The starting design was a 63-residue minibinder that rested its first and fourth helices against the hydrogenase maturation factor HypC from Pseudomonadota. All structures and binding effects described here were computed, and none was measured.

Target sequence: MCLGVPARIVAIADAGRMLAVADILGVRREVNISCIADPDAPLTDEIGRWVLVHVGFAVSRVDEAEAQATLDMLHQIGEAEGERGHLRASLLA

Starting design: SREEFIENLGDMHQIMLHEGEAEVSFEEFMALSEEEKIKIVLKYAEKEGKKYLARMLRDELNQ

Co-folded model of the target and the binder:
């Protein structure tokens, strides 16, 4: 069972390669958005949306409440392990 | 690049494995021809309603 990491799309990095810039736990990384994009809409419509990121891909859209609940759960896991920085780096890798 | 495209297919198969949607192992998938890899991921994309991904892969098969 895999846990996607919540992120917010903040820009389009390379439309031809379907890469966006996502804010993942305060770190900006490129993610592939081909799994969630709409072929009939401009990619810029994705800016501002919350997504779950797995294996460098935005694998699903989530609303803000679901994103926050997932972030809260990840924060509790990090506190239980006592290594918040390590949890964030691991999920981002 | 073509290398990047093939790597992305492998990444999609890993996502499929994690979702319980893969019918072959990662090693078996990576040993398949490029065309067979595309067909597998396309079937998944169509099933899951991933419209952009499905269109992109269909276009790739028609080349």
């Amino acid at each position: 069972m895999c846990l996607g990491v919540p992120a917010r799309i903040v820009a389009i990095a390379d439309a031809g390669r379907m890469l966006a810039v996502a804010d993942i736990l305060g770190v900006r990384r490129e993610v592939n958005i081909s799994c969630i994009a709409d072929p009939d809409a401009p990619l810029t419509d994705e800016i501002g949306r919350w997504v779950l990121v797995h294996v460098g891909f935005a694998v699903s859209r989530v609303d803000e409440a679901e994103a926050q609940a997932t972030l809260d759960m990840l924060h509790q896991i990090g506190e239980a392990e006592g290594e918040r920085g390590h949890l964030r780096a691991s999920l981002l890798a | 690049s073509r290398e990047e495209f093939i790597e992305n297919l492998g990444d999609m198969h890993q996502i499929m494995l994690h979702e319980g949607e893969a019918e072959v192992s990662f090693e078996e998938f990576m040993a398949l021809s490029e065309e067979e890899k595309i067909k597998i991921v396309l079937k998944y994309a169509e099933k899951e309603g991933k419209k952009y991904l499905a269109r992109m892969l269909r276009d790739e098969l028609n080349q």

Along the binder's first helix, Asn8, Asp11, Met12 and Ile15 gathered around the target's Phe57. Asp11 also met target Val55, Met12 reached target Cys35, and Ile15 lay against target Val55 and Val59. On either side of this cluster, binder Glu4 formed a salt bridge with target Arg17, and binder His18 touched target Cys2 and His54, hydrogen bonding to the latter.

From a binder loop, Lys50 leaned on target Cys35. In the fourth helix, Lys51, Tyr52 and Arg55 surrounded the target's loop residue Pro39. Tyr52 also covered target Met18, Ser34 and Ala37, while Arg55 made a salt bridge with target Asp40.

With serine in place of Gln14 in the binder's first helix, computed binding went down. Glutamine had only grazed target Val55, and the shorter serine made no lasting contact. Serine's weaker preference for helices may also have mattered. The starting design remained the current lead.

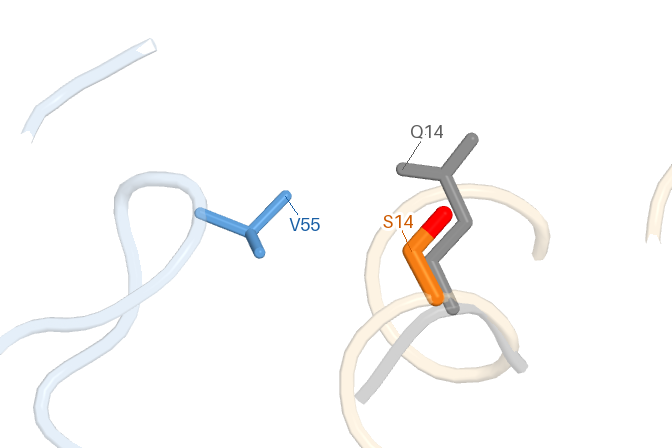
Serine (orange) in place of binder Gln14 (gray), with the target's Val55 in blue. Here and below, any dashes link polar atoms that lie close in one sampled model; the discussion ignores those that don't recur across predictions.

Leucine in place of Met12, also in the first helix, increased predicted affinity greatly. Methionine had touched target Cys35 and Phe57, whereas leucine kept only Phe57. Elsewhere, a backbone hydrogen bond appeared between binder Leu53 and target Ser34, suggesting that the more compact leucine let the fourth helix settle against the target. This design became the current lead, and Leu12 was carried forward.

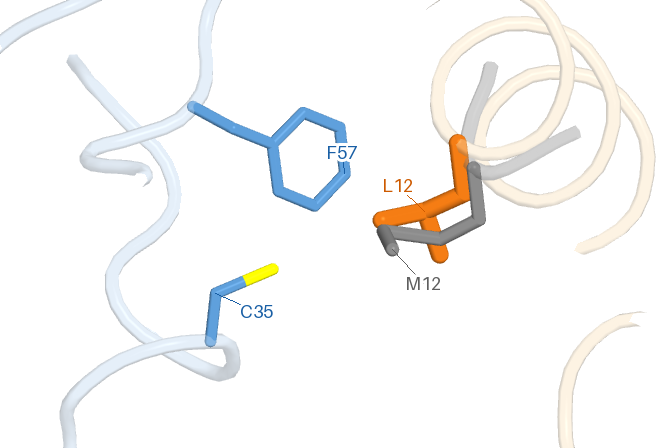
Leucine in place of binder Met12, with target Cys35 and Phe57.

Glutamine in place of Glu19 left predicted affinity about the same. Neither side chain held a steady contact with the target from this first-helix position, which may be why removing the charge mattered little. The change was not kept.

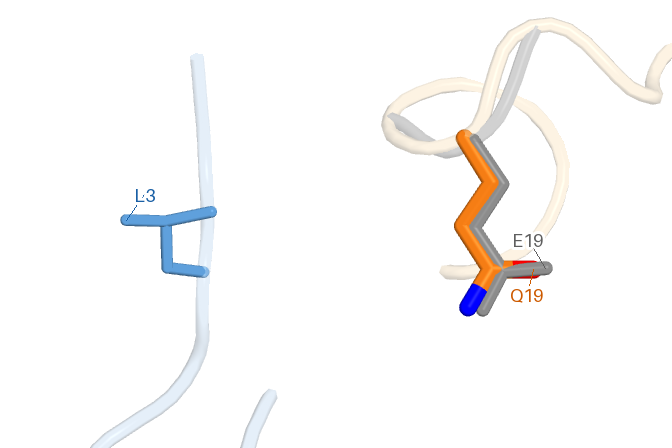
Glutamine in place of binder Glu19, with target Leu3.

Histidine in place of Lys51, in the fourth helix, was predicted to be very harmful. Both residues lay against target Pro39, so the contacts did not explain the loss. Histidine is shorter, stiffer and mostly uncharged, and the position may have depended on lysine's reach or positive charge.

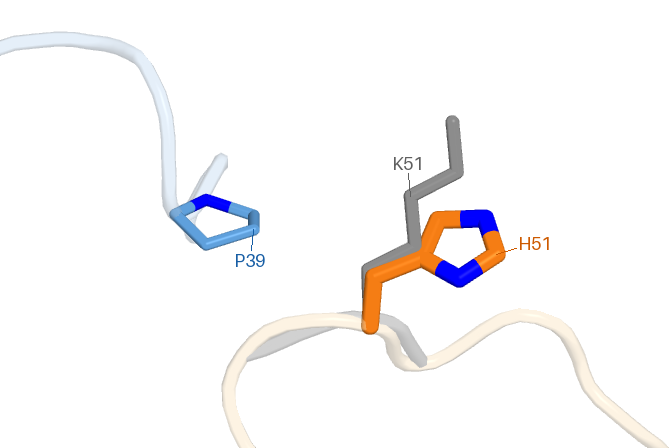
Histidine in place of binder Lys51, with target Pro39.

Predicted affinity was far lower with glutamine in place of Ile15. In the current lead, isoleucine sat on the nonpolar patch formed by target Val55, Phe57 and Val59. The new design could not be placed reliably on the target, possibly because a polar amide is costly to bury against such a surface.

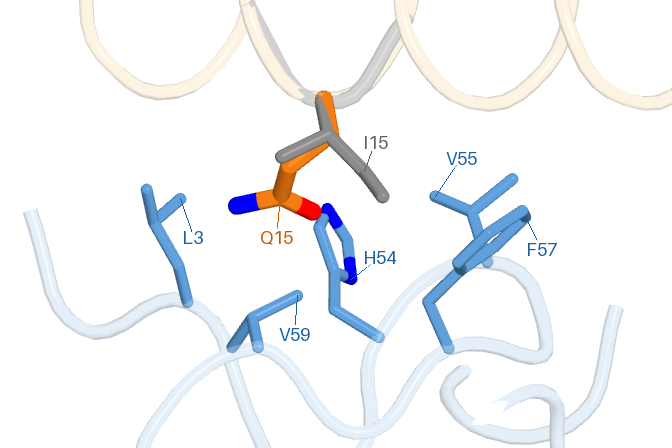
Glutamine in place of binder Ile15, laid onto the earlier design's pose, with target Leu3, His54, Val55, Phe57 and Val59.

Glutamate in place of Lys50, in the binder's loop, sent computed binding sharply down. Lysine had rested against target Cys35, and with glutamate the binding arrangement became uncertain. Lysine has a long hydrocarbon stem before its charge, whereas glutamate may have brought a carboxylate too close to a largely nonpolar spot.

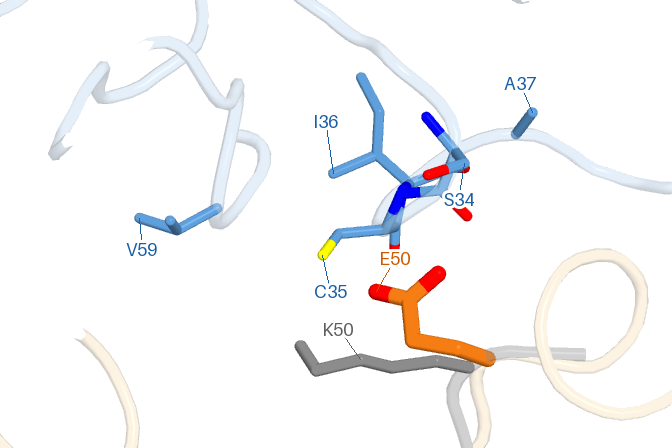
Glutamate in place of binder Lys50, laid onto the earlier design's pose, with target Ser34, Cys35, Ile36, Ala37 and Val59.

With serine in place of Asn8 in the first helix, predicted affinity decreased steeply. Asparagine had pressed against target Phe57, which serine scarcely reached. The smaller side chain probably left part of the aromatic ring uncovered, and the current lead kept its asparagine.

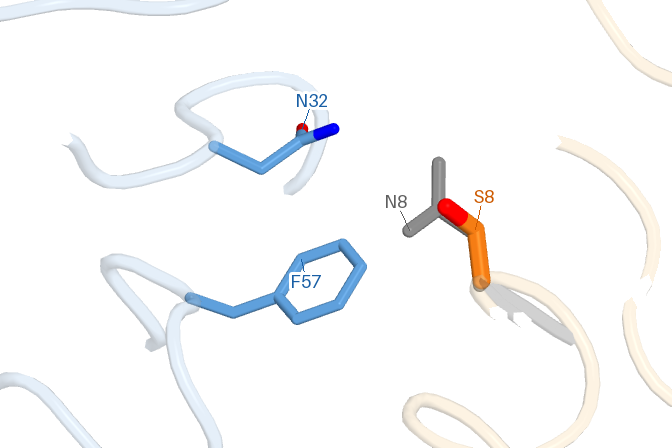
Serine in place of binder Asn8, with target Asn32 and Phe57.

Leucine in place of Gln14 was predicted to be harmless but brought no gain. In the current lead, glutamine lay against target Val55, while leucine only brushed it. A more hydrophobic side chain seemed to offer little at this edge of the interface, and Gln14 stayed.

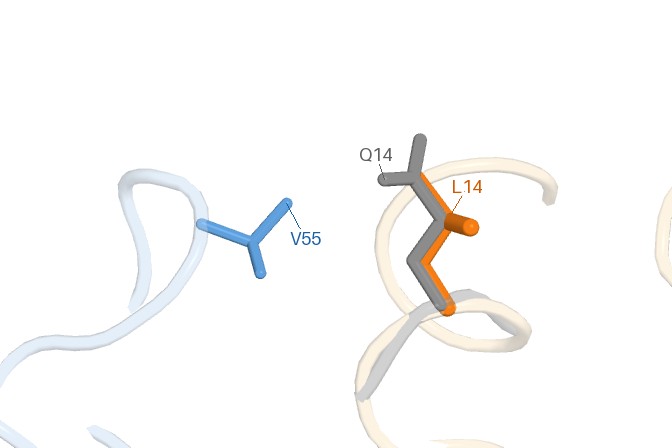
Leucine in place of binder Gln14, with target Val55.

The design with isoleucine in place of Leu12 had lower predicted affinity than the current lead. Contact with target Phe57 survived, but the backbone hydrogen bond between binder Leu53 and target Ser34 was lost. Isoleucine matches leucine in size but branches nearer the backbone, so shape at this position appeared to influence how the fourth helix sat.

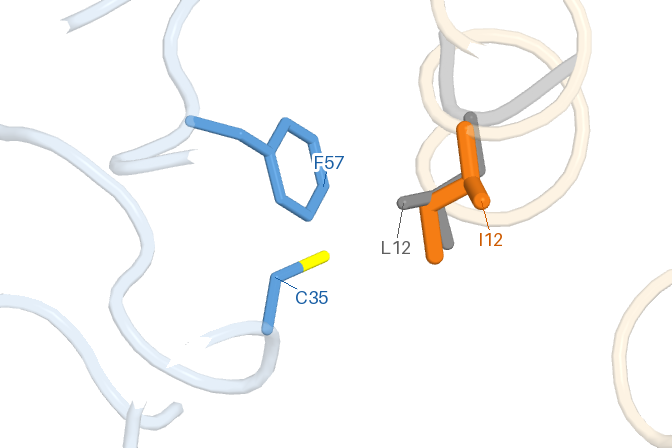
Isoleucine in place of binder Leu12, with target Cys35 and Phe57.

Methionine in place of Ile15 brought a large decrease in predicted affinity. Isoleucine's contacts with target Val55, Phe57 and Val59 gave way to a poorly defined complex. Since methionine is also nonpolar, the patch seemed to need isoleucine's compact, branched shape as well as its hydrophobicity.

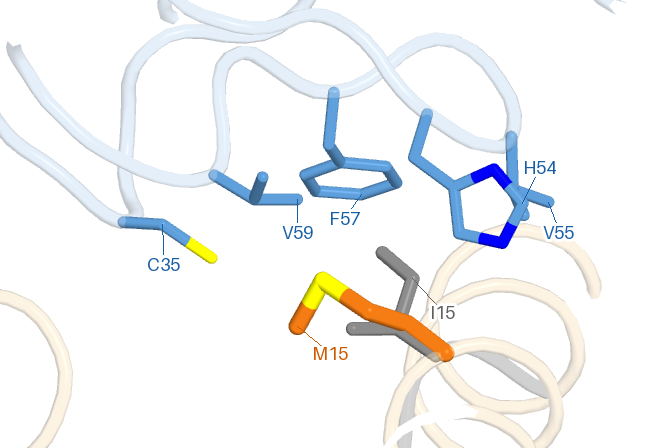
Methionine in place of binder Ile15, laid onto the earlier design's pose, with target Cys35, His54, Val55, Phe57 and Val59.

Computed binding went far down with asparagine in place of Ile15. No dependable arrangement emerged from which to read new contacts. Short and polar, asparagine was presumably unable to replace the hydrocarbon surface that isoleucine presented to the target's two valines and Phe57.

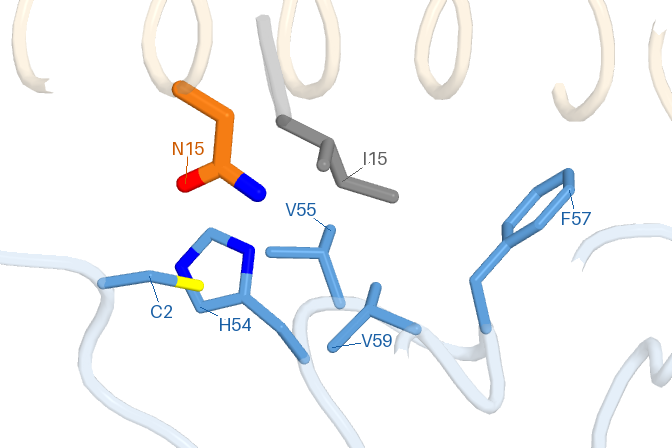
Asparagine in place of binder Ile15, with target Cys2, His54, Val55, Phe57 and Val59.

Tryptophan in place of Ile15 was predicted to be strongly harmful. The binder no longer had a well-defined seat on the target. The broad indole ring may have been too bulky for the space isoleucine filled beside target Val55, Phe57 and Val59, which was again consistent with a need for a close fit.

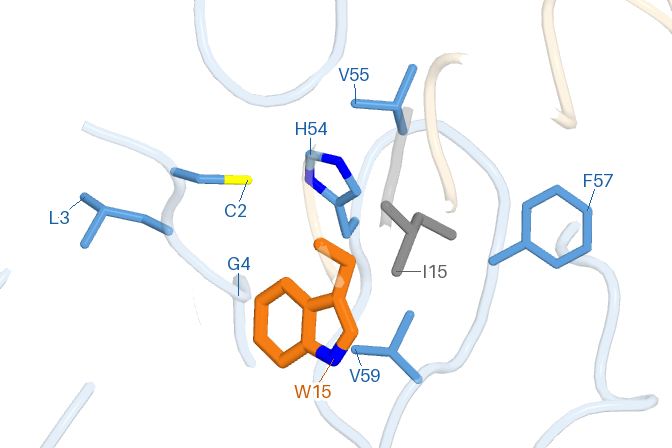
Tryptophan in place of binder Ile15, with target Cys2, Leu3, Gly4, His54, Val55, Phe57 and Val59.

In the fourth helix, tyrosine in place of Leu53 made predicted affinity much lower. Leucine had nestled against target Ser34, and their backbones had shared a hydrogen bond. With tyrosine, the binder's placement was uncertain. Although its backbone could make the same bond, the larger ring may have prevented the close approach required.

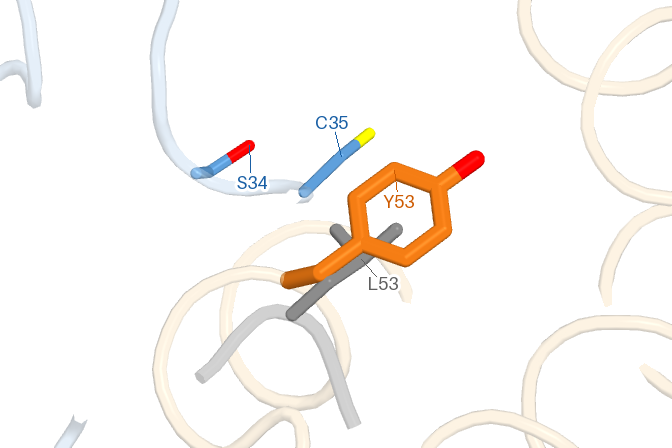
Tyrosine in place of binder Leu53, with target Ser34 and Cys35.

With isoleucine in place of Tyr52, computed binding dropped sharply. Tyrosine had covered target Met18, Ala37 and Pro39 in the current lead, and isoleucine touched these along with Ser34. Binder Met56 gained a contact with target Met18, while binder Arg55 no longer lay against target Pro39. These shifts did not clearly account for so large a loss, though a flat ring may have fitted this surface better.

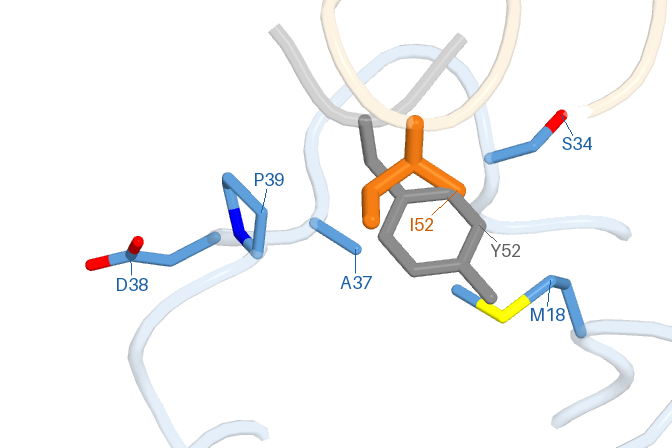
Isoleucine in place of binder Tyr52, with target Met18, Ser34, Ala37, Asp38 and Pro39.

Threonine in place of Met56, farther along the fourth helix, decreased predicted affinity. Methionine had made glancing contact with target Ser34, and threonine made none that persisted. Either the shorter reach or threonine's poorer fit in a helix could have been responsible.

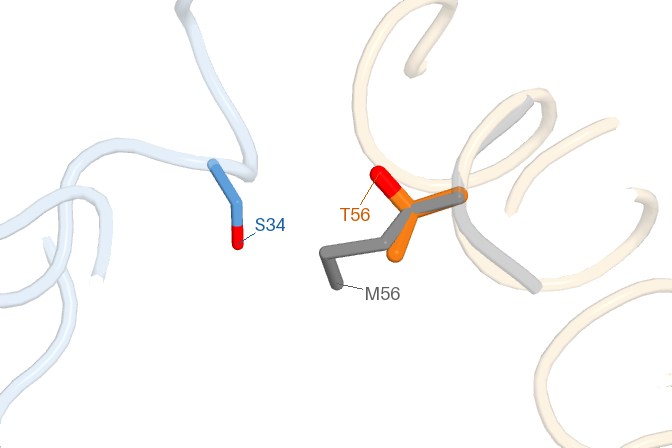
Threonine in place of binder Met56, with target Ser34.

Computed binding was essentially unchanged with glutamine in place of Asp11 in the first helix. Both side chains lay against target Val55 and Phe57, suggesting that this contact did not require a negative charge. The current lead retained aspartate.

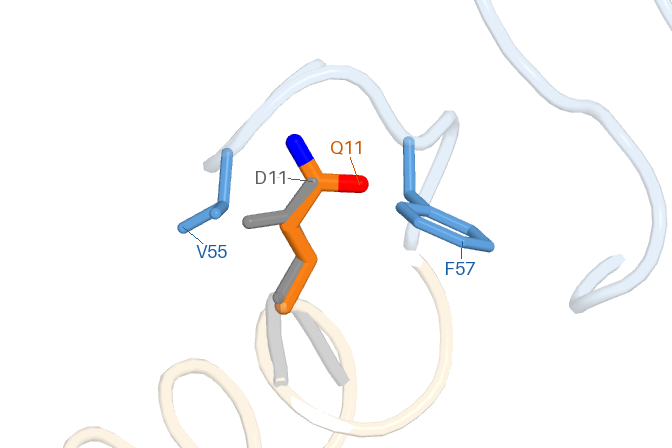
Glutamine in place of binder Asp11, with target Val55 and Phe57.

Glutamate in place of Lys51 lowered predicted affinity by a wide margin. Lysine had leaned on target Pro39, whereas the new design could not be positioned with confidence. That proline lies between target Asp38 and Asp40, so a preference for positive charge near this acidic loop would fit the results for both glutamate and histidine.

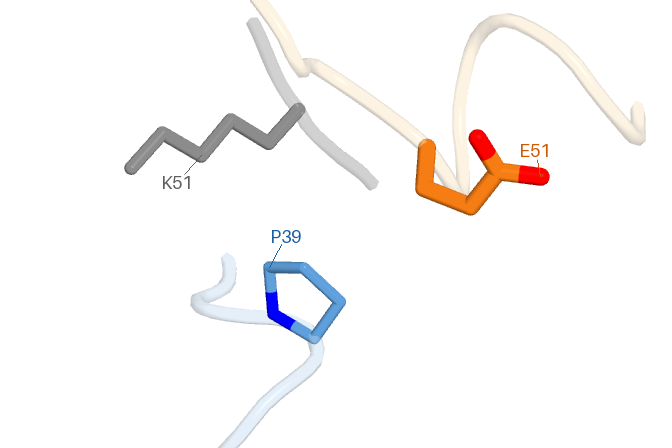
Glutamate in place of binder Lys51, with target Pro39.

Methionine in place of Lys50 was predicted to be helpful. Like lysine, it rested against target Cys35, so the gain came without a new partner. Methionine offers a long, flexible chain with no charge to bury, which plausibly suited the cysteine better than either lysine or glutamate. This design became the current lead, carrying Met50 alongside Leu12.

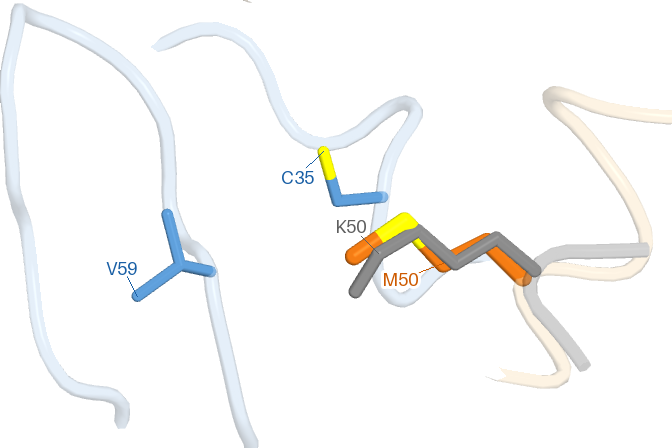
Methionine in place of binder Lys50, with target Cys35 and Val59.

With phenylalanine in place of Leu12, computed binding fell far below that of the current lead. Leucine had fitted against target Phe57, but the aromatic replacement left the binding geometry unresolved. The larger, rigid ring may have crowded the interface, and Leu12 was retained.

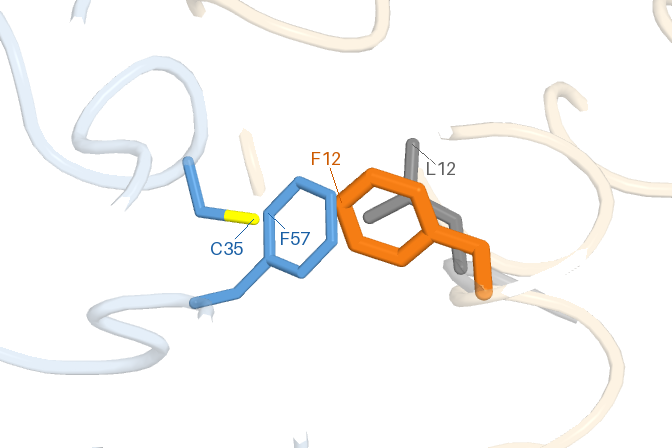
Phenylalanine in place of binder Leu12, with target Cys35 and Phe57.

The best design overall had leucine in place of Met12 and methionine in place of Lys50. Its predicted affinity was far higher than that of the starting design, and its interface was modelled with confidence. It retained both salt bridges and held the backbone hydrogen bond between binder Leu53 and target Ser34. Binder Ile15 now also touched target His54, and binder Glu19 lay against target Leu3.

Final design: SREEFIENLGDLHQIMLHEGEAEVSFEEFMALSEEEKIKIVLKYAEKEGMKYLARMLRDELNQ

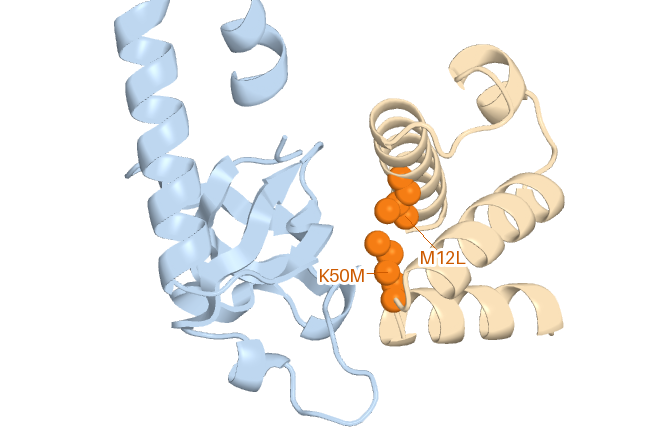
The whole final complex, with the target in pale blue, the binder in pale orange and the changed side chains, Leu12 and Met50, as orange spheres.

Against the target's Val55, Phe57 and Val59, the predictions favored closely fitted aliphatic side chains on the binder. Position 15 called for isoleucine, with polar, longer and aromatic replacements all predicted to be very harmful. At position 12, leucine was preferred to methionine, isoleucine and phenylalanine. Nearby, Asn8 was strongly favored over serine, position 11 accepted aspartate or glutamine, and position 14 tolerated leucine but lost ground with serine.

Along the target loop from Ser34 to Asp40, the predictions favored uncharged methionine at binder position 50, positively charged lysine at 51, aromatic tyrosine at 52 and leucine at 53, with its backbone bonded to target Ser34. The polar contacts of binder Glu4, His18 and Arg55 persisted, although their contributions were not tested. The changes to avoid in this part of the binder were glutamate at 50 or 51, histidine at 51, isoleucine at 52, a bulky tyrosine at 53 and a short threonine at 56.